A phenylalanine sits amid a stretch of helical surface, with isoleucines, serines and a few charged side chains around it. This is the binding site on our target, a four helix bundle protein from the Patescibacteria group.

Target sequence: MNKYRGTEKDIHTRIYKFVISCFRDVVKKIPKTTENIPIISQVSSSLTSIGANDQEADATTSKKDFIAKYSIVRKETKETKYWLSFIRDTLLVEEKIVEPYIQECQEILMIVSKIIENTRF

The starting minibinder, 84 residues long: MSKSLYMRIKWILYFYFFDDEGPDPDDLKKFDKWVDEQSGVDDNDTDEEAKEKIFKVLKKLSKKYGVSEDEFFFVKLVLDLLMS

Backbone model:
């Protein structure tokens, strides 16, 4: 566990589980039509980028490099929340399925933002 | 091709072929290694060379798991757009 996360080792596990379950429960449920390919590609990209950059943060050895990776995590979490909201609002996936993931995405965004603030100073 | 993009592509491949049973970190790690061995993606590859290697792996997976041509092309288009 990278020291710049502070005592938030649960955030690393929480991000990993969020990325996996959100892909399975939301992204894979989007109707597989040609018109939906750009949406699926964009949310797949942003969702997996959260996980990949969080994992790469473990390999960082400096504060600067950790902040760079977690800034990407924060950015991609914001984008993922946008796409999940879009998916809900356009009824591509049932709201009852998507809404818990929007909430979890927002909670992850807040925690990641706090970690960046705390690490920066 | 960046390491971050390549890692994300491997995750997407895993989800399309294996995530019905839920992810096990050990299974994802084994799959990640298998993809590296099958693709031969290399730091010296151009983006086009890496993309073709990835599509060969997608085709191997599709044949191994009996995925239809329509499903193969759907995943291919998703990855193609992601890599563009």
């Amino acid at each position: 566990m990278n020291k710049y996360r502070g005592t938030e080792k649960d955030i690393h596990t929480r991000i990993y589980k969020f990325v996996i379950s959100c892909f399975r429960d939301v992204v894979k449920k989007i109707p597989k039509t040609t018109e939906n390919i750009p949406i699926i590609s964009q949310v797949s990209s942003s969702l997996t980028s959260i996980g990949a950059n969080d994992q790469e943060a473990d390999a960082t050895t400096s504060k600067k490099d950790f902040i760079a990776k977690y800034s990407i995590v924060r950015k991609e979490t914001k984008e993922t929340k946008y796409w999940l909201s879009f998916i809900r609002d356009t009824l591509l996936v049932e709201e009852k399925i998507v809404e818990p993931y929007i909430q979890e995405c927002q909670e992850i965004l807040m925690i990641v933002s706090k970690i960046i603030e705390n690490t920066r100073f | 091709m960046s390491k971050s993009l390549y890692m994300r592509i491997k995750w997407i491949l895993y989800f399309y072929f294996f995530d019905d049973e839920g992810p096990d970190p050990d299974d994802l790690k084994k799959f990640d290694k298998w993809v590296d061995e099958q693709s031969g993606v290399d730091d010296n590859d151009t983006d086009e060379e890496a993309k073709e290697k990835i599509f060969k792996v997608l085709k191997k997976l599709s044949k191994k798991y009996g995925v239809s041509e329509d499903e193969f092309f759907f995943v291919k288009l998703v990855l193609d757009l992601l890599m563009s």

Every structure and outcome here comes from computational prediction, and none has been measured. At the start, binder helix 1 lies across that phenylalanine, the target's Phe23. Helix 2 meets the target's Tyr16, and helix 4 covers the patch around its Ile37 and Ser41. Each design modifies the current lead, meaning the best design so far.

## Design 1: Pro25→Glu

The binder's Pro25, in helix 2, rests against the target's Tyr16. With glutamate there, the predicted hold on the target is firmer than the starting design's, and the replacement is carried forward.

Glu25 keeps that packing, hydrogen bonds to the target's His12 and adds a backbone hydrogen bond with Tyr16. A longer, polar side chain probably helps by reaching a neighbor that proline cannot.

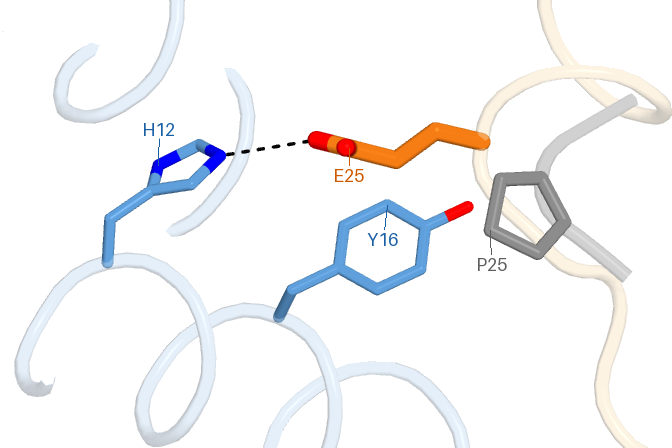
Pro25→Glu beside the target's His12 and Tyr16, with the old side chain gray, the new one orange and target residues blue. Throughout, dashed lines are the polar contacts of just the one model drawn; the text follows the consensus of the predictions, so the two can differ.

## Design 2: Leu28→Met/Leu82→Gln

Leu28 in binder helix 2 touches the target's Tyr16, while Leu82 in helix 4 meets Ser41 and Ser45. There is reason to expect weaker binding from this pair, so the lead stands.

Met28 keeps its contact and Gln82 hydrogen bonds to Ser41, but the binder's Val78 loses contacts with the target's Ile40 and Ser41. The new bonds may not repay that disturbance.

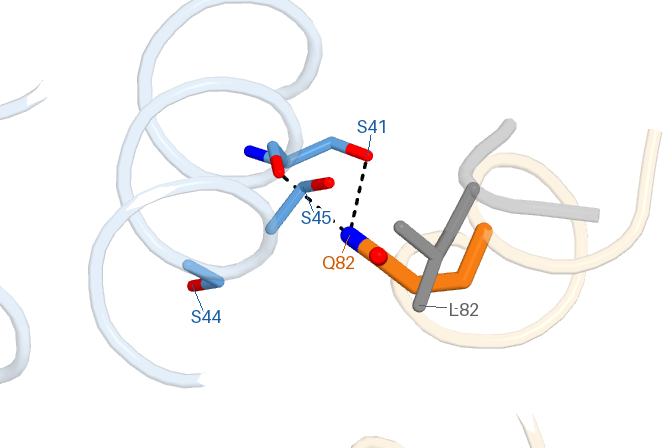
Leu82→Gln with the target's Ser41, Ser44 and Ser45.

## Design 3: Phe15→Trp/Phe74→Gln

Phe15 in binder helix 1 lies against the target's Ile20, Phe23 and Thr48, and Phe74 in helix 4 against Lys32, Ile37 and Ile40. Set against the current lead, this variant's computed binding is far inferior.

It cannot be placed reliably on the target. Crowding by tryptophan and lost hydrophobic contact at position 74 are both possible causes.

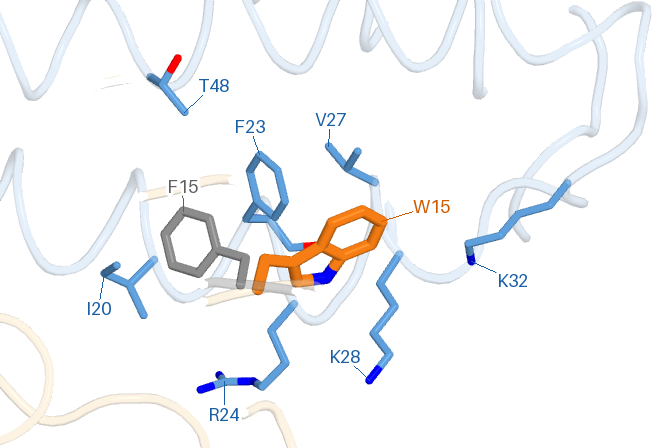
Phe15→Trp among target residues including Ile20, Phe23 and Thr48.

## Design 4: Ile12→Met/Phe74→Tyr

Ile12 in binder helix 1 touches the target's Ser44, and Phe74 spans Lys32, Ile37 and Ile40. With both replaced, the binder is predicted to bind worse.

Met12 adds the target's Phe23, and Tyr74 hydrogen bonds to the backbone of Thr33. However, the binder's Glu25, Val78 and Leu81 all lose contacts, so local gains may come at the expense of the wider fit.

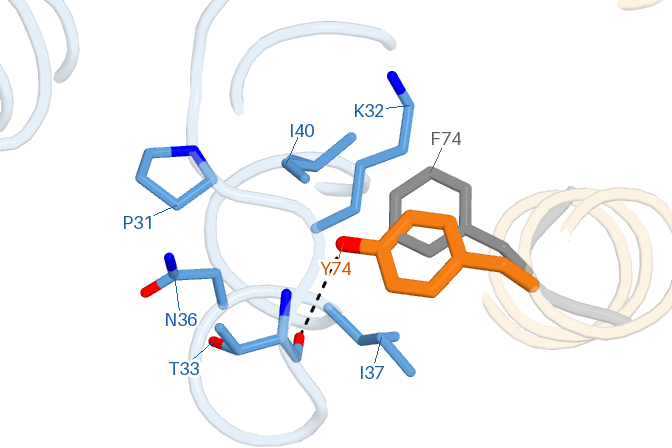
Phe74→Tyr near the target's Lys32, Thr33, Ile37 and Ile40.

## Design 5: Asp24→Gly/Leu77→Glu

The binder's loop residue Asp24 makes a backbone hydrogen bond with the target's Tyr16, and Leu77 in helix 4 touches Ile37. The modelled variant binds about as before, and neither replacement is kept.

Both contacts survive, probably because a backbone bond needs no side chain and glutamate's carbon stem can still lean on isoleucine.

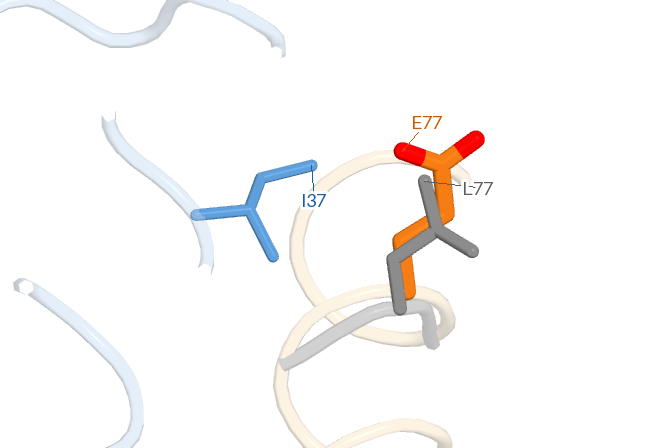
Leu77→Glu next to the target's Ile37.

## Design 6: Phe74→Leu

The binder's Phe74, whose ring meets the target's Lys32, Ile37 and Ile40, now changes alone. Judged against the current lead, the predicted grip is looser.

Leu74 no longer reaches Ile40, and the binder's Leu77 comes off Ile37. In this background, leucine seems to fit the patch less well than the ring does.

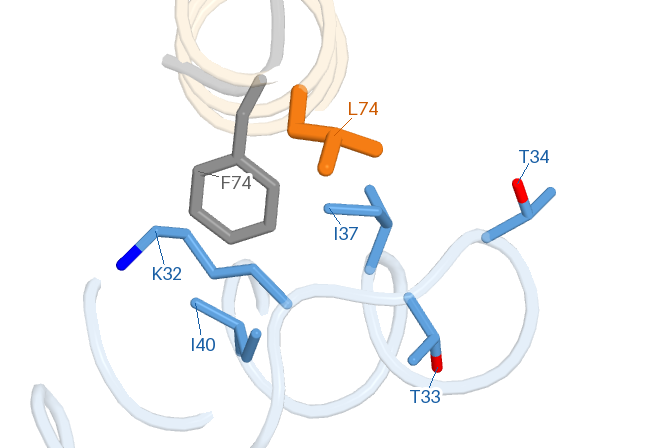
Phe74→Leu facing the target's Lys32, Ile37 and Ile40.

## Design 7: Ser4→Val

Ser4, early in binder helix 1, only grazes the target's Asn53 and Glu56. Valine is expected to make binding neither stronger nor weaker, so serine stays.

Val4 also remains on the fringe, which may explain the indifference. The binder's Glu25 loses its hydrogen bond to the target's His12, suggesting that this bond alone is not decisive.

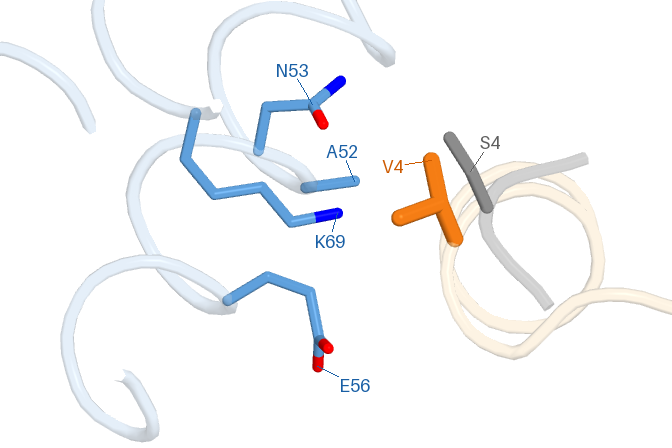
Ser4→Val near the target's Ala52, Asn53, Glu56 and Lys69.

## Design 8: Leu81→Tyr/Leu82→Thr

These leucines in binder helix 4 together cover the target's Ile37, Pro38, Ser41 and Ser45. The variant's computed binding falls short of the current lead's.

Tyr81 keeps the same partners, but Thr82 loses Ser45 and hardly reaches Ser41. A short, branched residue may suit this helical position poorly, though the tyrosine could share the blame.

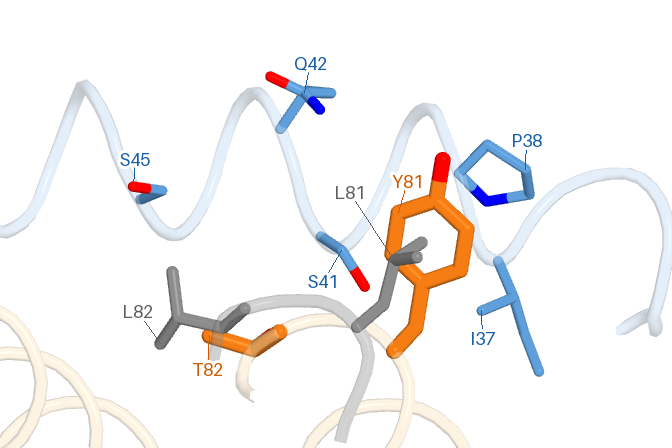
Leu81→Tyr/Leu82→Thr over the target's Ile37, Pro38, Ser41 and Ser45.

## Design 9: Phe15→Leu/Phe74→Ala

The binder's Phe15 contacts the target's Ile20, Phe23, Lys28 and Thr48, while Phe74 covers Lys32, Ile37 and Ile40. With both rings gone, the binder is predicted to bind far better, and this becomes the current lead.

Leu15 retains Ile20 and Phe23, Ala74 touches only Lys32, and the binder's Val78 gains Ile37. Smaller side chains may let both helices settle more comfortably, although this design cannot divide the credit.

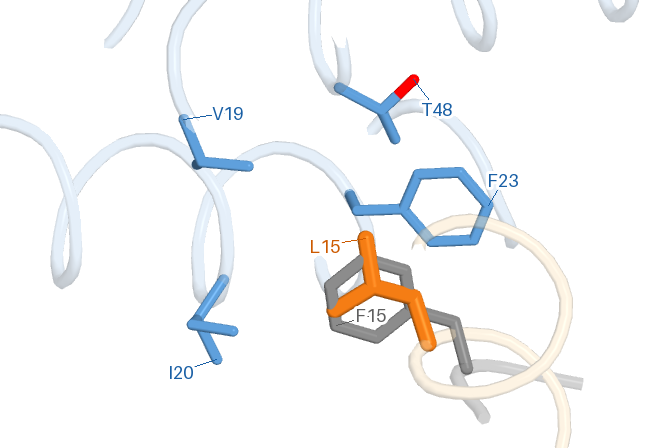
Phe15→Leu with the target's Val19, Ile20, Phe23 and Thr48.

## Design 10: Arg8→Met/Leu81→His

Arg8 in binder helix 1 hydrogen bonds to the target's Ser45 and touches Ser49, while Leu81 sits on Ile37, Pro38 and Ser41. The modelled variant binds much less readily.

Met8 touches both its serines without hydrogen bonding, and His81 adds a bond to Ser41. Losing arginine's bond, or setting a polar ring on hydrophobic residues, could account for the drop.

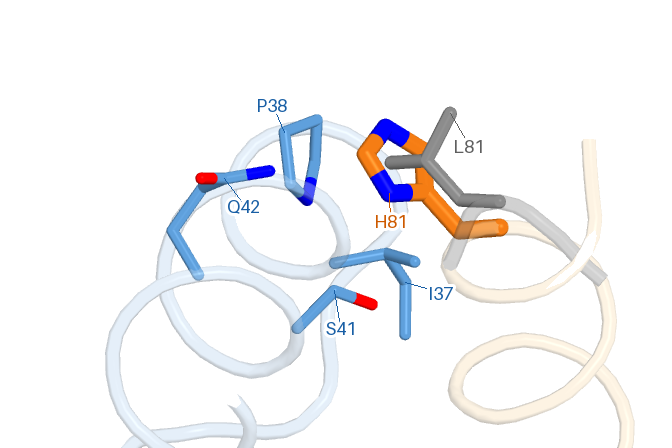
Leu81→His beside the target's Ile37, Pro38, Ser41 and Gln42.

## Design 11: Tyr16→Asp

The binder has its own Tyr16, in helix 1, nestled against the target's Phe23, Lys28 and Lys32. With aspartate there, the predicted hold is far looser than the current lead's.

No dependable bound arrangement emerges. An acid might seem a good match for two lysines, but the site probably needs a broad ring against Phe23 and the lysines' carbon chains.

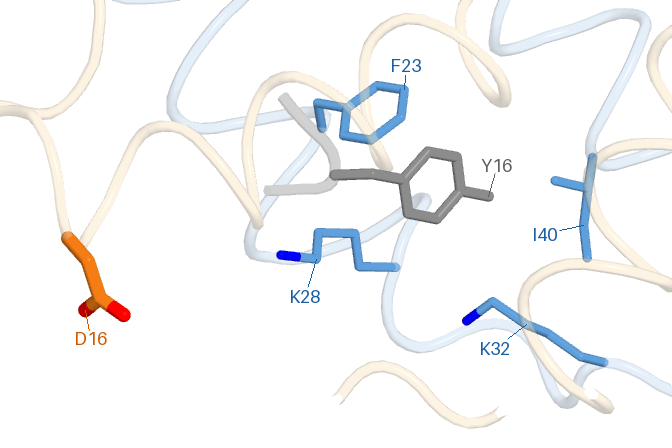
The binder's Tyr16→Asp, laid onto the earlier design's pose, near the target's Phe23, Lys28 and Lys32.

## Design 12: Asp19→Ala

Asp19 in binder helix 1 just brushes the target's Arg24 and Lys28. Alanine is expected to strengthen binding, and it joins the lead.

Ala19 tucks against Arg24, the binder's Asp20 forms a salt bridge with Lys28, and its Trp11 hydrogen bonds to the target's Gln55. A small, helix-favoring residue may allow a closer approach while its neighbor pairs the charge.

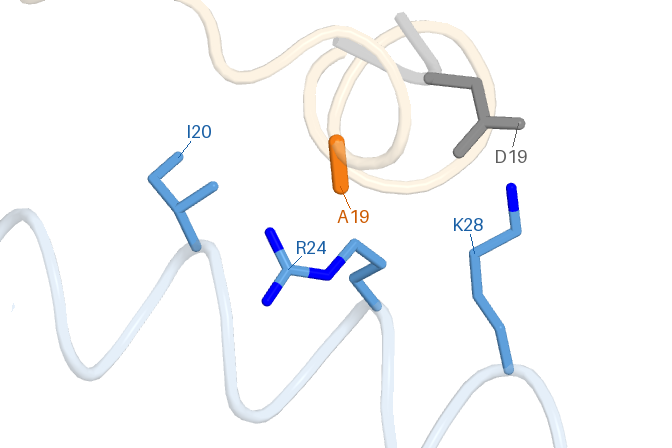
Asp19→Ala with the target's Ile20, Arg24 and Lys28.

## Design 13: Leu15→Phe

The binder's Leu15, resting on the target's Ile20 and Phe23, returns to phenylalanine. Compared with the current lead, computed binding is far poorer.

The ring adds the target's Val19 and Thr48, but the binder's Ala19 leaves Arg24, and its Tyr14 and Pro23 lose hydrogen bonds to the target's Tyr16. Extra bulk seems to displace the neighbors, which suggests that leucine contributes to the gain in design 9.

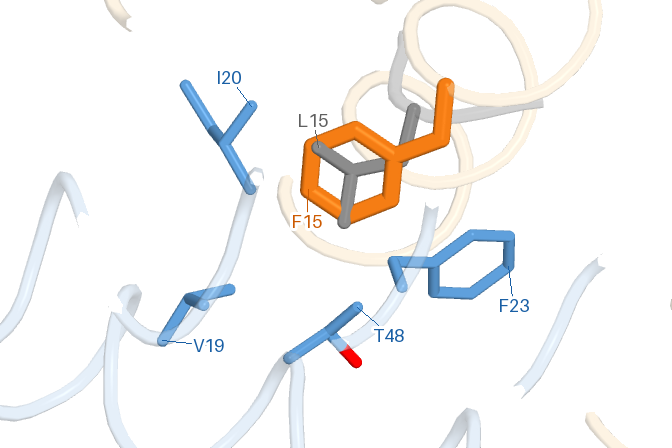
Leu15→Phe among the target's Val19, Ile20, Phe23 and Thr48.

## Design 14: Phe18→Leu/Glu25→Val

Phe18 in binder helix 1 has no lasting contact with the target, whereas Glu25 engages the target's His12 and Tyr16. With these replacements, the binder is predicted to bind far worse.

Val25 keeps Tyr16 but loses His12, a plausible cost. Leu18 stays off the interface, though it could alter the binder's own packing.

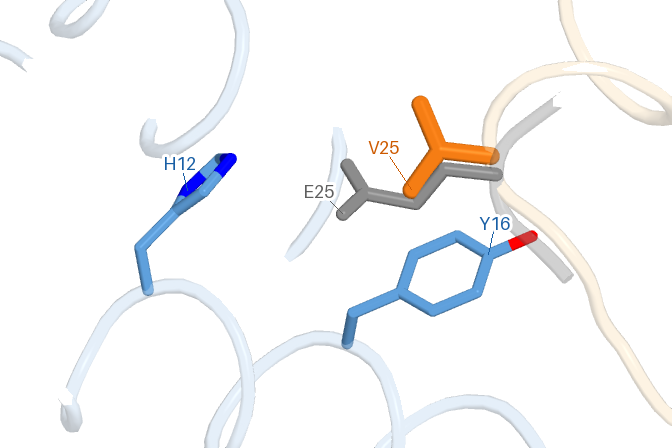
Glu25→Val beside the target's His12 and Tyr16.

## Design 15: Leu15→Tyr

Tyrosine takes the place of the binder's Leu15, the partner of the target's Ile20 and Phe23. The modelled binder now engages the target much less readily.

Its position is too uncertain to read contacts from, but the result fits the idea that aromatic rings are too bulky here.

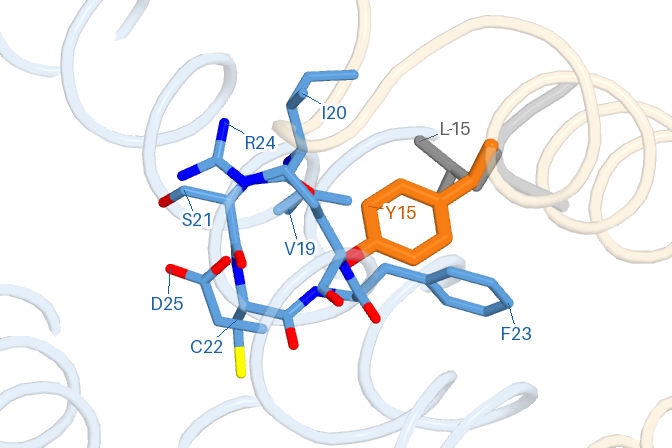
Leu15→Tyr, laid onto the earlier design's pose, near the target's Val19, Ile20 and Phe23.

## Design 16: Tyr16→Met/Glu71→Pro

The binder's Tyr16 contacts the target's Phe23, Lys28 and Lys32, and Glu71 in helix 4 forms a salt bridge with Lys32. There is reason to expect much weaker binding from this pair.

The prediction settles on no trustworthy complex. Losing the ring, losing the charge or straining a helix with proline could each be responsible.

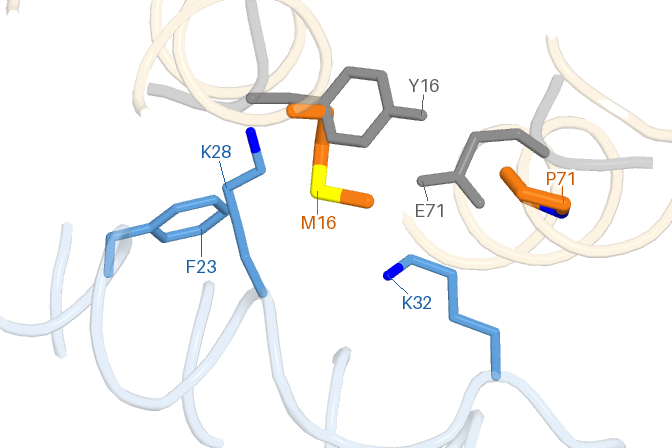
Tyr16→Met/Glu71→Pro, laid onto the earlier design's pose, with the target's Phe23, Lys28 and Lys32.

## Design 17: Ile12→Phe/Tyr14→Phe

In binder helix 1, Ile12 touches the target's Ser44 and Thr48, while Tyr14 meets Ile20 and hydrogen bonds to the target's Tyr16. The variant's computed binding surpasses the current lead's, and both replacements are kept.

Phe12 trades Thr48 for Phe23, and Phe14 holds Ile20 without the hydrogen bond. Aromatic packing on Phe23 is an appealing explanation, but neither replacement is tested alone.

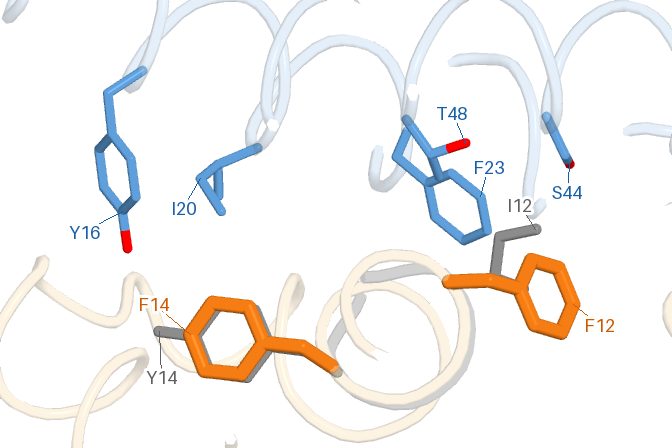
Ile12→Phe/Tyr14→Phe with the target's Tyr16, Ile20, Phe23, Ser44 and Thr48.

## Design 18: Phe14→Pro/Asp24→Asn

The binder's Phe14 leans on the target's Ile20, and Asp24 makes a backbone hydrogen bond with the target's Tyr16. With both replaced, the binder is predicted to bind far worse.

Asn24 preserves the bond, while Pro14 loses steady contact with the target. Proline within helix 1 is the likelier cause, since it cannot donate a helical hydrogen bond.

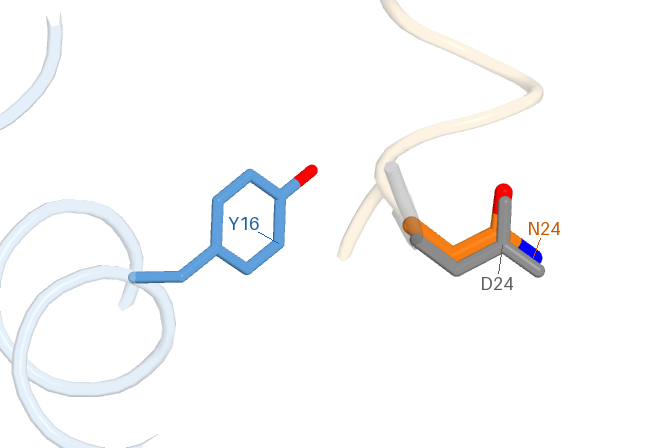
Asp24→Asn next to the target's Tyr16.

## What this target wants

The best design overall is design 17, which carries Ile12→Phe/Tyr14→Phe/Phe15→Leu/Asp19→Ala/Pro25→Glu/Phe74→Ala. Its interface is modelled with confidence, and its predicted binding is far better than the starting design's.

Its sequence: MSKSLYMRIKWFLFLYFFADEGPDEDDLKKFDKWVDEQSGVDDNDTDEEAKEKIFKVLKKLSKKYGVSEDEFFAVKLVLDLLMS

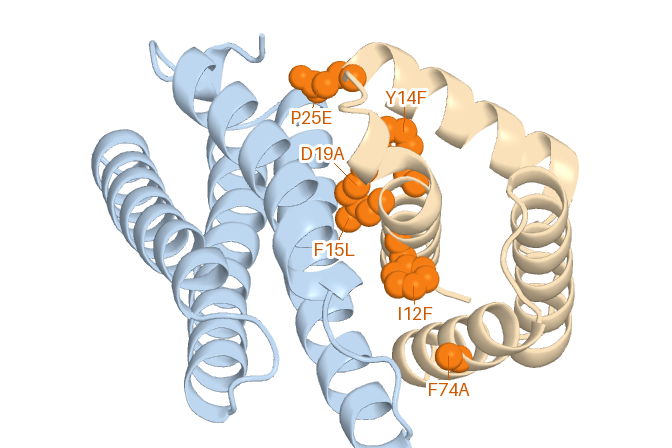
The whole final complex, with the target pale blue, the binder pale orange and side chains that differ from the start as orange spheres.

The predictions favor a binder whose helix 1 surrounds the target's Phe23 with carefully sized side chains: aromatic rings at positions 12 and 16, and leucine at 15. Along the same helix, Phe14 covers the target's Ile20, Arg8 bonds to Ser45, and a small Ala19 meets Arg24 while Asp20 pairs with Lys28. The binder's Trp11 packs broadly, though no replacement tests it.

At the edges, they favor glutamate at binder position 25, facing the target's His12 and Tyr16, and aliphatic residues at 78, 81 and 82 over the stretch from Ile37 to Ser45. Alanine serves at position 74, at least alongside Leu15, and positions 4, 24 and 77 appear more forgiving.

The predictions argue against aromatic bulk at binder position 15 and against removing the ring at 16. With less certainty, because those replacements come in pairs, they also disfavor prolines within the contacting helices and polar residues at 81 and 82. An added contact is best judged by what happens to its neighbors, since several designs gain one and still fare worse.